Side-chain swaps in a minibinder against a MarR family regulator

The target was a DNA-binding MarR family transcriptional regulator from Actinomycetes.

Target sequence: MDSELADLVHRVGRRLKHGYAAGFAPLGLSPGQARALGAIARAGEPLRMVQLADALRIAPRSVTSVIDSLEEAGFVRRDVDPANRRSTLVSLTREGQDAVTEVAEIRRDVATHTFGVLTEEQQGRLADLLRAVDAD

Starting binder sequence: GFEGLTFPESEDKFEDMMLEAFAREMGKAQKAGDAETIRKLEELLEQMTDPVLERMFLEYLEFMAQGRSIEDYLAYAVARVP

Predicted structure:
Amino acid sequence: MDSELADLVHRVGRRLKHGYAAGFAPLGLSPGQARALGAIARAGEPLRMVQLADALRIAPRSVTSVIDSLEEAGFVRRDVDPANRRSTLVSLTREGQDAVTEVAEIRRDVATHTFGVLTEEQQGRLADLLRAVDAD
Amino acid sequence: GFEGLTFPESEDKFEDMMLEAFAREMGKAQKAGDAETIRKLEELLEQMTDPVLERMFLEYLEFMAQGRSIEDYLAYAVARVP
Repeated sequence: MDSELADLVHRVGRRLKHGYAAGFAPLGLSPGQARALGAIARAGEPLRMVQLADALRIAPRSVTSVIDSLEEAGFVRRDVDPANRRSTLVSLTREGQDAVTEVAEIRRDVATHTFGVLTEEQQGRLADLLRAVDAD
Repeated sequence: GFEGLTFPESEDKFEDMMLEAFAREMGKAQKAGDAETIRKLEELLEQMTDPVLERMFLEYLEFMAQGRSIEDYLAYAVARVP
């Protein structure tokens, strides 16, 4: 394994991350907020704060702050967890669902721009290689 | 704490903090209709590649030593955009 390859992958990932941040700004979403919305959407059901913290790989205190901001913006709602009344479940509102759709479109547009220096054939081959590494 | 102990981890944390601060400042500029600040923020974000980000991280460590915030540092960085 070559450390140069790992550095290149990291730098391309950073370019994507920055493109996402720029694309999310007109929506009033930070990268953290967008990641949280995505995680809640992928779960397909209400989540406990601990589950969300685990999905995002961040401290529970950090997820509380993100959820507070998303709730204030109207993208998520909190409900008492019927299985544990001292905890809450987080789910998307209708506005949150719309925001998730917009975030997905922005991520797609950023990826199209970032990889546009490659031909479609080259992009396909790159995707195959990355899938092989990601799959194990 | 030990925020400076693991240089790559600390730089990644700095990047995340900057992107969150960027979102807050962009929101303010958009609400105010401040087209110049919007342009500078977008330009700054495009310039935050590996070598620039490393330099910015070291500069931010000096801001931290003076008790200054990430928002203070972002304002400083924006002011330097031509």

All structures and binding effects described here were computed, and none was checked by experiment.

The first mutant combined E20→D and R24→M in the binder's first helix, and its predicted affinity was far higher than that of the starting design. The shorter D20 kept a hydrogen bond to the backbone of target G32 and rested against S30 instead of hydrogen-bonding to it. R24 had lacked a stable partner, whereas M24 lay across target loop residues G28, L29 and S30. A closer fit to this loop probably helped, though neither swap was tested alone. This mutant became the parent.

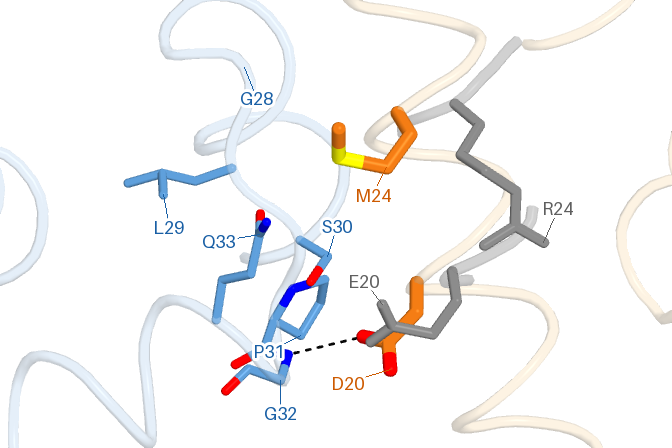
E20→D and R24→M beside target residues G28 to Q33, with old side chains gray, new ones orange and the target's residues blue. In every panel, a dashed line is a polar contact in that particular model; the description keeps to bonds found in a majority of the models.

Swapping E15→R together with T49→I was predicted to diminish binding sharply. R15 still hydrogen-bonded to target H18, but it put a positive charge beside target R14, where the glutamate had formed a salt bridge. I49 also lost the threonine's hydrogen bond to R14. Charge repulsion was a likely contributor.

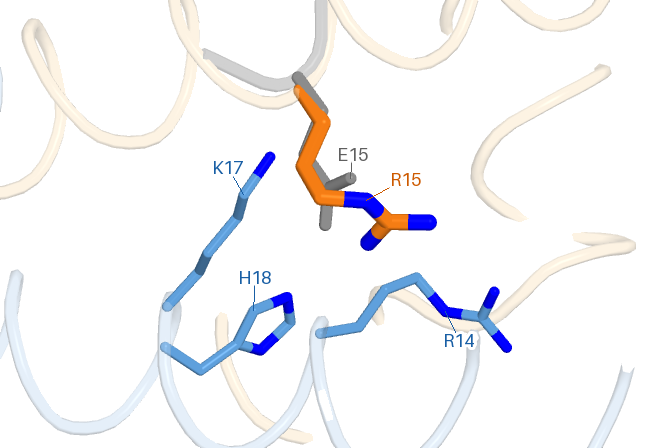
E15→R with target R14, K17 and H18.

The mutant carrying D20→E and T49→S was far inferior by the score. Glutamate recovered its hydrogen bond to target S30, and two salt bridges returned elsewhere, but binder M24 came away from target G28 and L29, and S49 had no lasting contact. Extra salt bridges evidently did not guarantee a better interface.

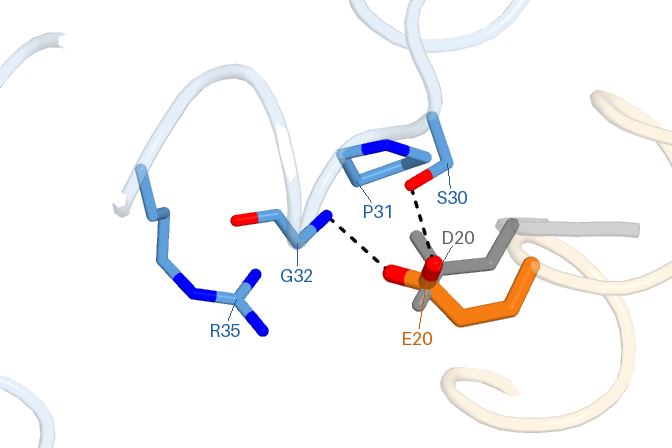
D20→E near target S30, P31, G32 and R35.

With M26→E alone, predicted binding was greatly reduced. Both side chains lay against target A25, but an alanine methyl group offers a carboxylate nothing in return for lost water. The position seemed to prefer a nonpolar residue.

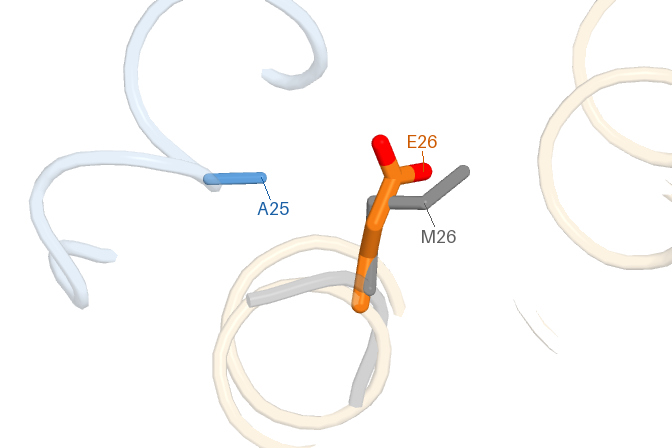
M26→E next to target A25.

D12→N lowered predicted affinity. The parent's aspartate only grazed target H10, and asparagine found no regular partner, while binder M24 lost contact with target G28 and L29. Removing a negative charge near the target's basic helix may have mattered, but the local contacts explained little.

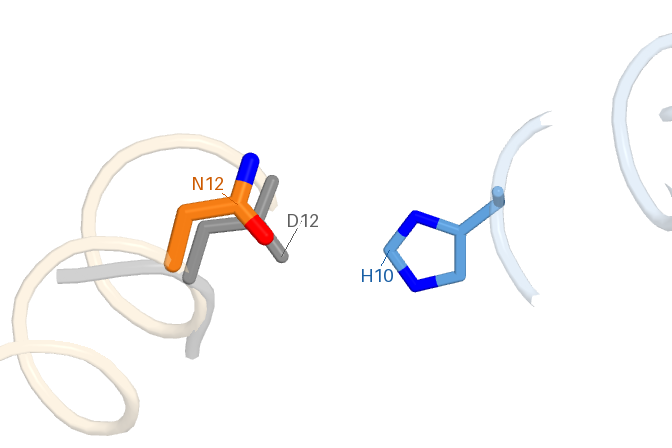
D12→N and target H10.

Pairing E11→V with D20→N gave a mutant inferior to the parent by the score. Neither residue at binder position 11 engaged the target consistently, and N20 reproduced the aspartate's contacts with target S30 and G32. Two negative charges had gone, but no lost contact accounted for the decline.

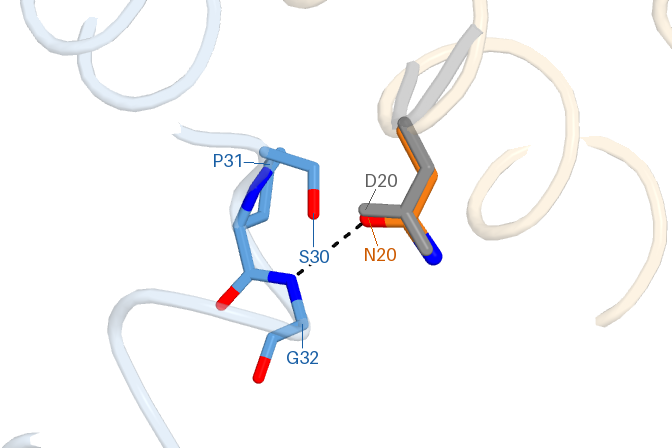
D20→N alongside target S30, P31 and G32.

The single swap D12→Y was predicted to diminish binding. The ring merely brushed target K17, much as the aspartate had brushed H10, and binder M24 slipped off target L29. A small and a large neutral replacement had now both fared worse, suggesting that the charge at position 12 was useful.

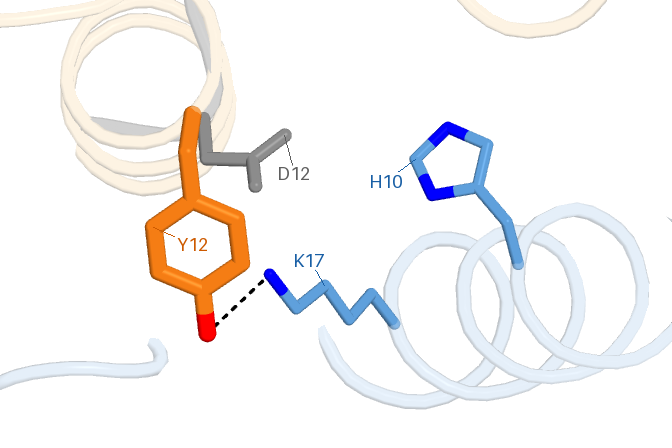
D12→Y with target H10 and K17.

When L19→V was combined with D20→A, predicted affinity was far lower. In the parent, L19 sat against target K17, H18 and A21, while D20 held the adjoining target loop. Trimming both may have removed neighboring anchors, but the mutant could not be placed reliably on the target, so its contacts were unknown.

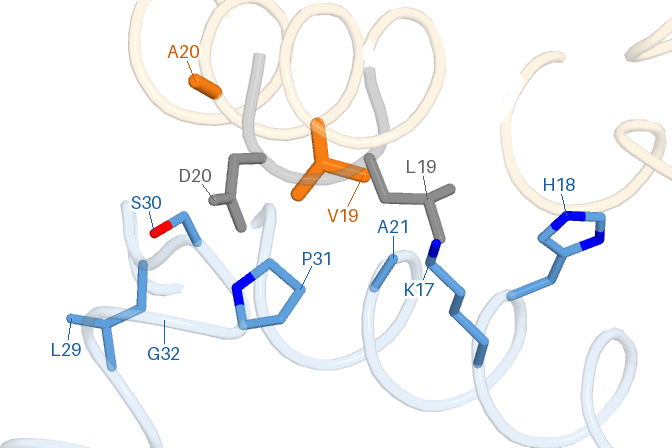
L19→V and D20→A with target K17, H18, A21 and L29 to G32.

F22→W improved predicted binding. Tryptophan lay on target A21 and A22, just as phenylalanine had. With no new partner to explain the gain, my reading was that the larger ring covered these small nonpolar side chains more fully. W22 was carried forward in the new parent.

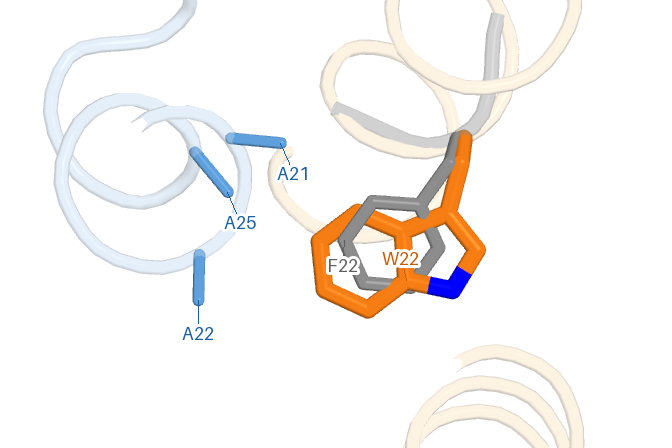
F22→W beside target A21, A22 and A25.

The next mutant, L19→T with L45→Q, had lower predicted affinity. Threonine reached only target K17, giving up the leucine's contacts with H18 and A21. In the binder's second helix, Q45 stayed against target H18 and added a hydrogen bond to its backbone, but binder E15 lost its own bond to that histidine. The new polar contact apparently could not offset these losses.

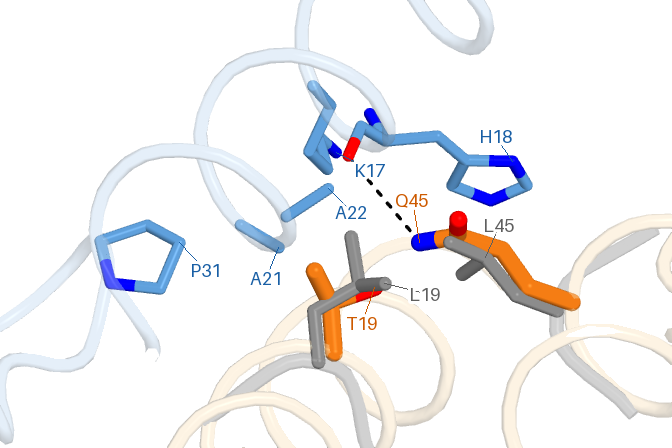
L19→T and L45→Q around target K17, H18, A21 and A22.

Together, D20→A and G27→Y reduced predicted binding by a large margin. Y27 reached target L27 and G28, where the glycine had only skimmed A25. However, A20 could not hydrogen-bond to target G32 and hardly met S30, which binder M24 also left. Either the loosened grip on the loop or the added bulk could have been responsible.

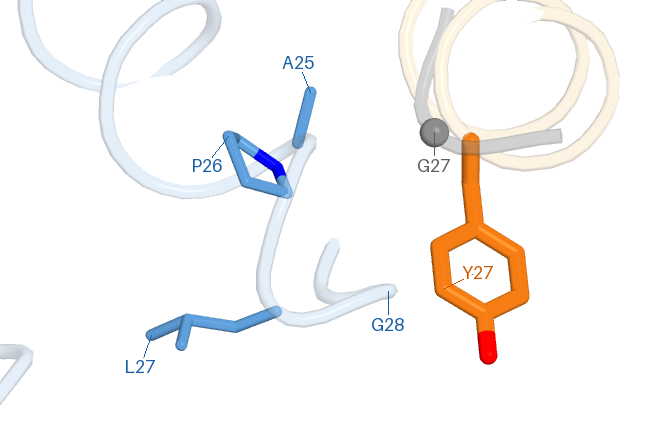
G27→Y near target A25, P26, L27 and G28.

F2→G with A23→M was far inferior by the score. In the parent, F2 made only a glancing contact with target R61, and A23 sat against target A21. The mutant gave no trustworthy bound arrangement, so crowding by the longer methionine remained a guess.

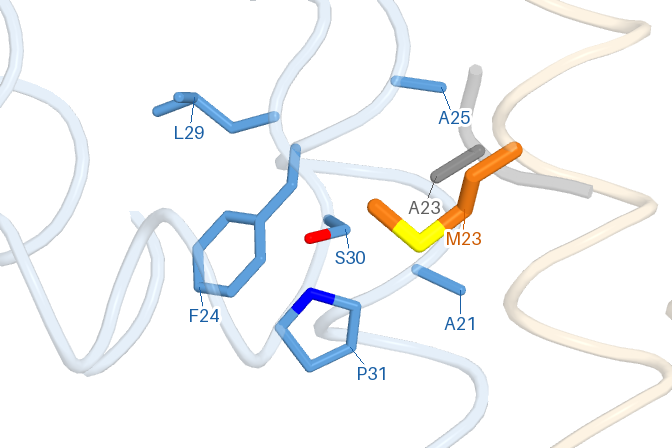
A23→M among target A21, F24, A25 and L29 to P31.

The combination of E11→V and T49→Y was predicted to boost binding. In the current parent, loop residue T49 scarcely reached target R14, whereas tyrosine lay against R14, R15 and H18 and hydrogen-bonded to the histidine. An aromatic ring with a hydroxyl suits such a patch of flat, polar groups. Binder D12 also gained a salt bridge to target R14, and the backbone of binder L45 bonded to H18. V11 made only marginal contact with R14, so tyrosine seemed the likelier cause, although it was not tested alone. Both swaps passed into the parent.

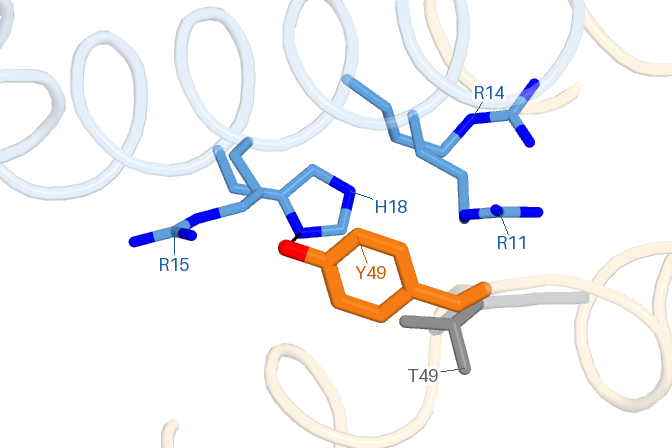
T49→Y with target R11, R14, R15 and H18.

Predicted affinity was much lower after D20→H and A23→Y. The tyrosine spread over target A25 and G28 to S30 and hydrogen-bonded to the loop backbone, far more than the alanine had done. Yet H20 lost the aspartate's hold on target S30 and G32, and binder L19, M24 and M48 each lost a contact. The large ring may have gained its place at its neighbors' expense.

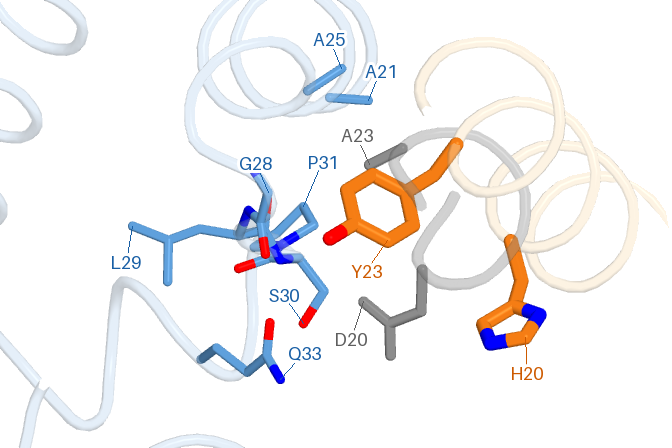
A23→Y and D20→H near target A21, A25, G28 to P31 and Q33.

E15→D with M26→L left predicted binding essentially unchanged, and the parent was retained. D15 preserved the salt bridge to target R14 and the hydrogen bond to H18, while L26 covered target A25 as methionine had. The backbones of binder L45 and M48 lost their bonds to H18, with no evident net cost. Keeping an acid at 15 and a nonpolar residue at 26 appeared sufficient.

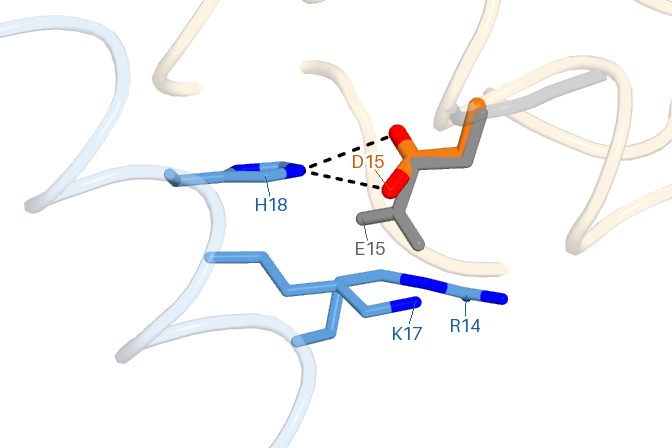
E15→D beside target R14, K17 and H18.

A mutant with L19→F and Y49→I showed strongly reduced predicted binding. F19 met the same target residues as leucine, but I49 gave up the tyrosine's packing and hydrogen bond, leaving just a faint contact with target R14. Binder D12 lost its salt bridge to R14, and binder E15 and L45 their bonds to target H18. This pointed toward position 49 without clearing the bulkier F19.

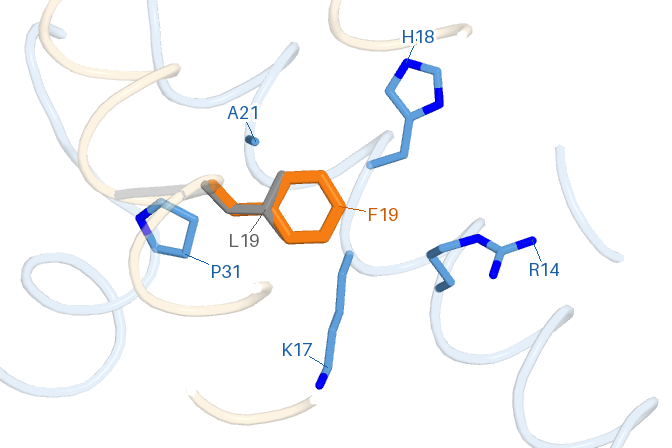
L19→F with target R14, K17, H18, A21 and P31.

After K13→L, predicted affinity was about the same. Neither side chain at this position in the binder's first helix made a persistent target contact, which plausibly explained the indifference. The swap was not kept.

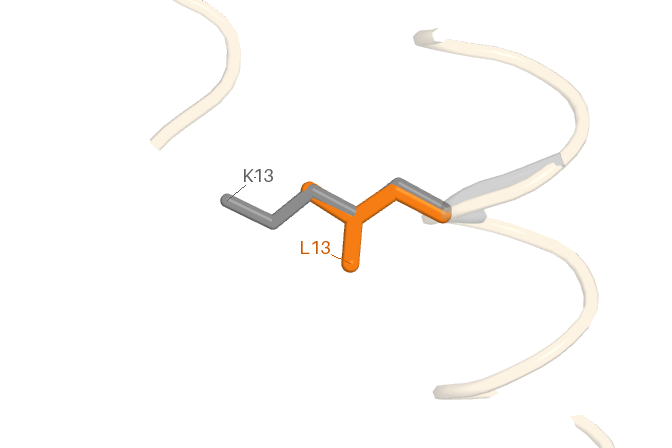
K13→L, with no target residue near enough to draw.

Introducing A23→I and G27→I was predicted to diminish binding greatly. In place of the parent's light contacts, I23 pressed on target A21, A25 and P31, and I27 on A25 and G28. Meanwhile binder D20 lost target S30 and G32, and binder L19 lost target A21. The branched side chains probably wedged the helix away from its established partners.

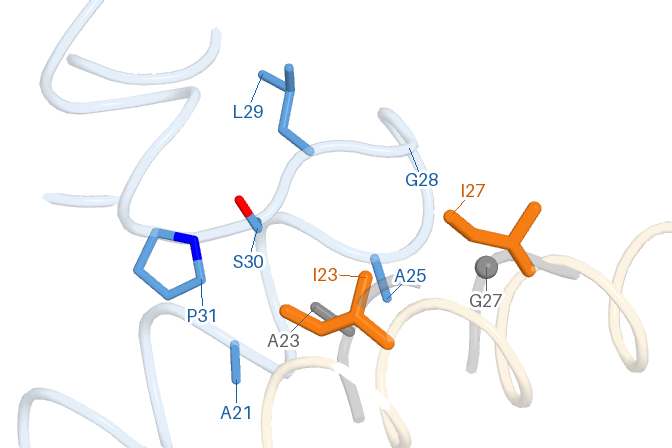
A23→I and G27→I against target A21, A25 and G28 to P31.

The best design overall was therefore the parent carrying E11→V, E20→D, F22→W, R24→M and T49→Y. It was far superior to the start by the score, and its interface was modeled with confidence.

Final binder sequence: GFEGLTFPESVDKFEDMMLDAWAMEMGKAQKAGDAETIRKLEELLEQMYDPVLERMFLEYLEFMAQGRSIEDYLAYAVARVP

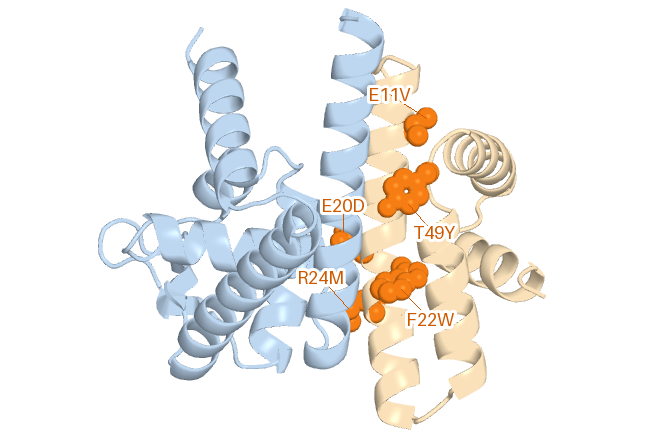
The whole final complex, with the target pale blue, the binder pale orange and side chains that differ from the start as orange spheres.

Taken together, the predictions favored a binder matched to three neighboring surfaces. Facing the target's basic helical stretch, they favored acids: binder D12, E15 and D50 paired with target R14, and binder D16 with target K17, although positions 16 and 50 were never varied. Tyrosine at binder position 49 spanned target R14, R15 and H18, with binder L45, L53 and the M48 backbone adding support. Toward target A21, A22 and A25, the preference was for nonpolar side chains on the binder: leucine at 19, tryptophan at 22, and methionine or perhaps leucine at 26. Along target G28 to G32, it was for a short acid at binder position 20, bonded to the G32 backbone, together with methionine at 24.

The predictions argued against neutralizing binder position 12 or putting an acid at 26. With less certainty, because the swaps came in pairs, they also disfavored a positive charge at 15, replacing L19, D20 or Y49, and enlarging A23 or G27. Bulk at those last two sites could add contacts, but the favored designs kept them small and preserved the hold on the target loop.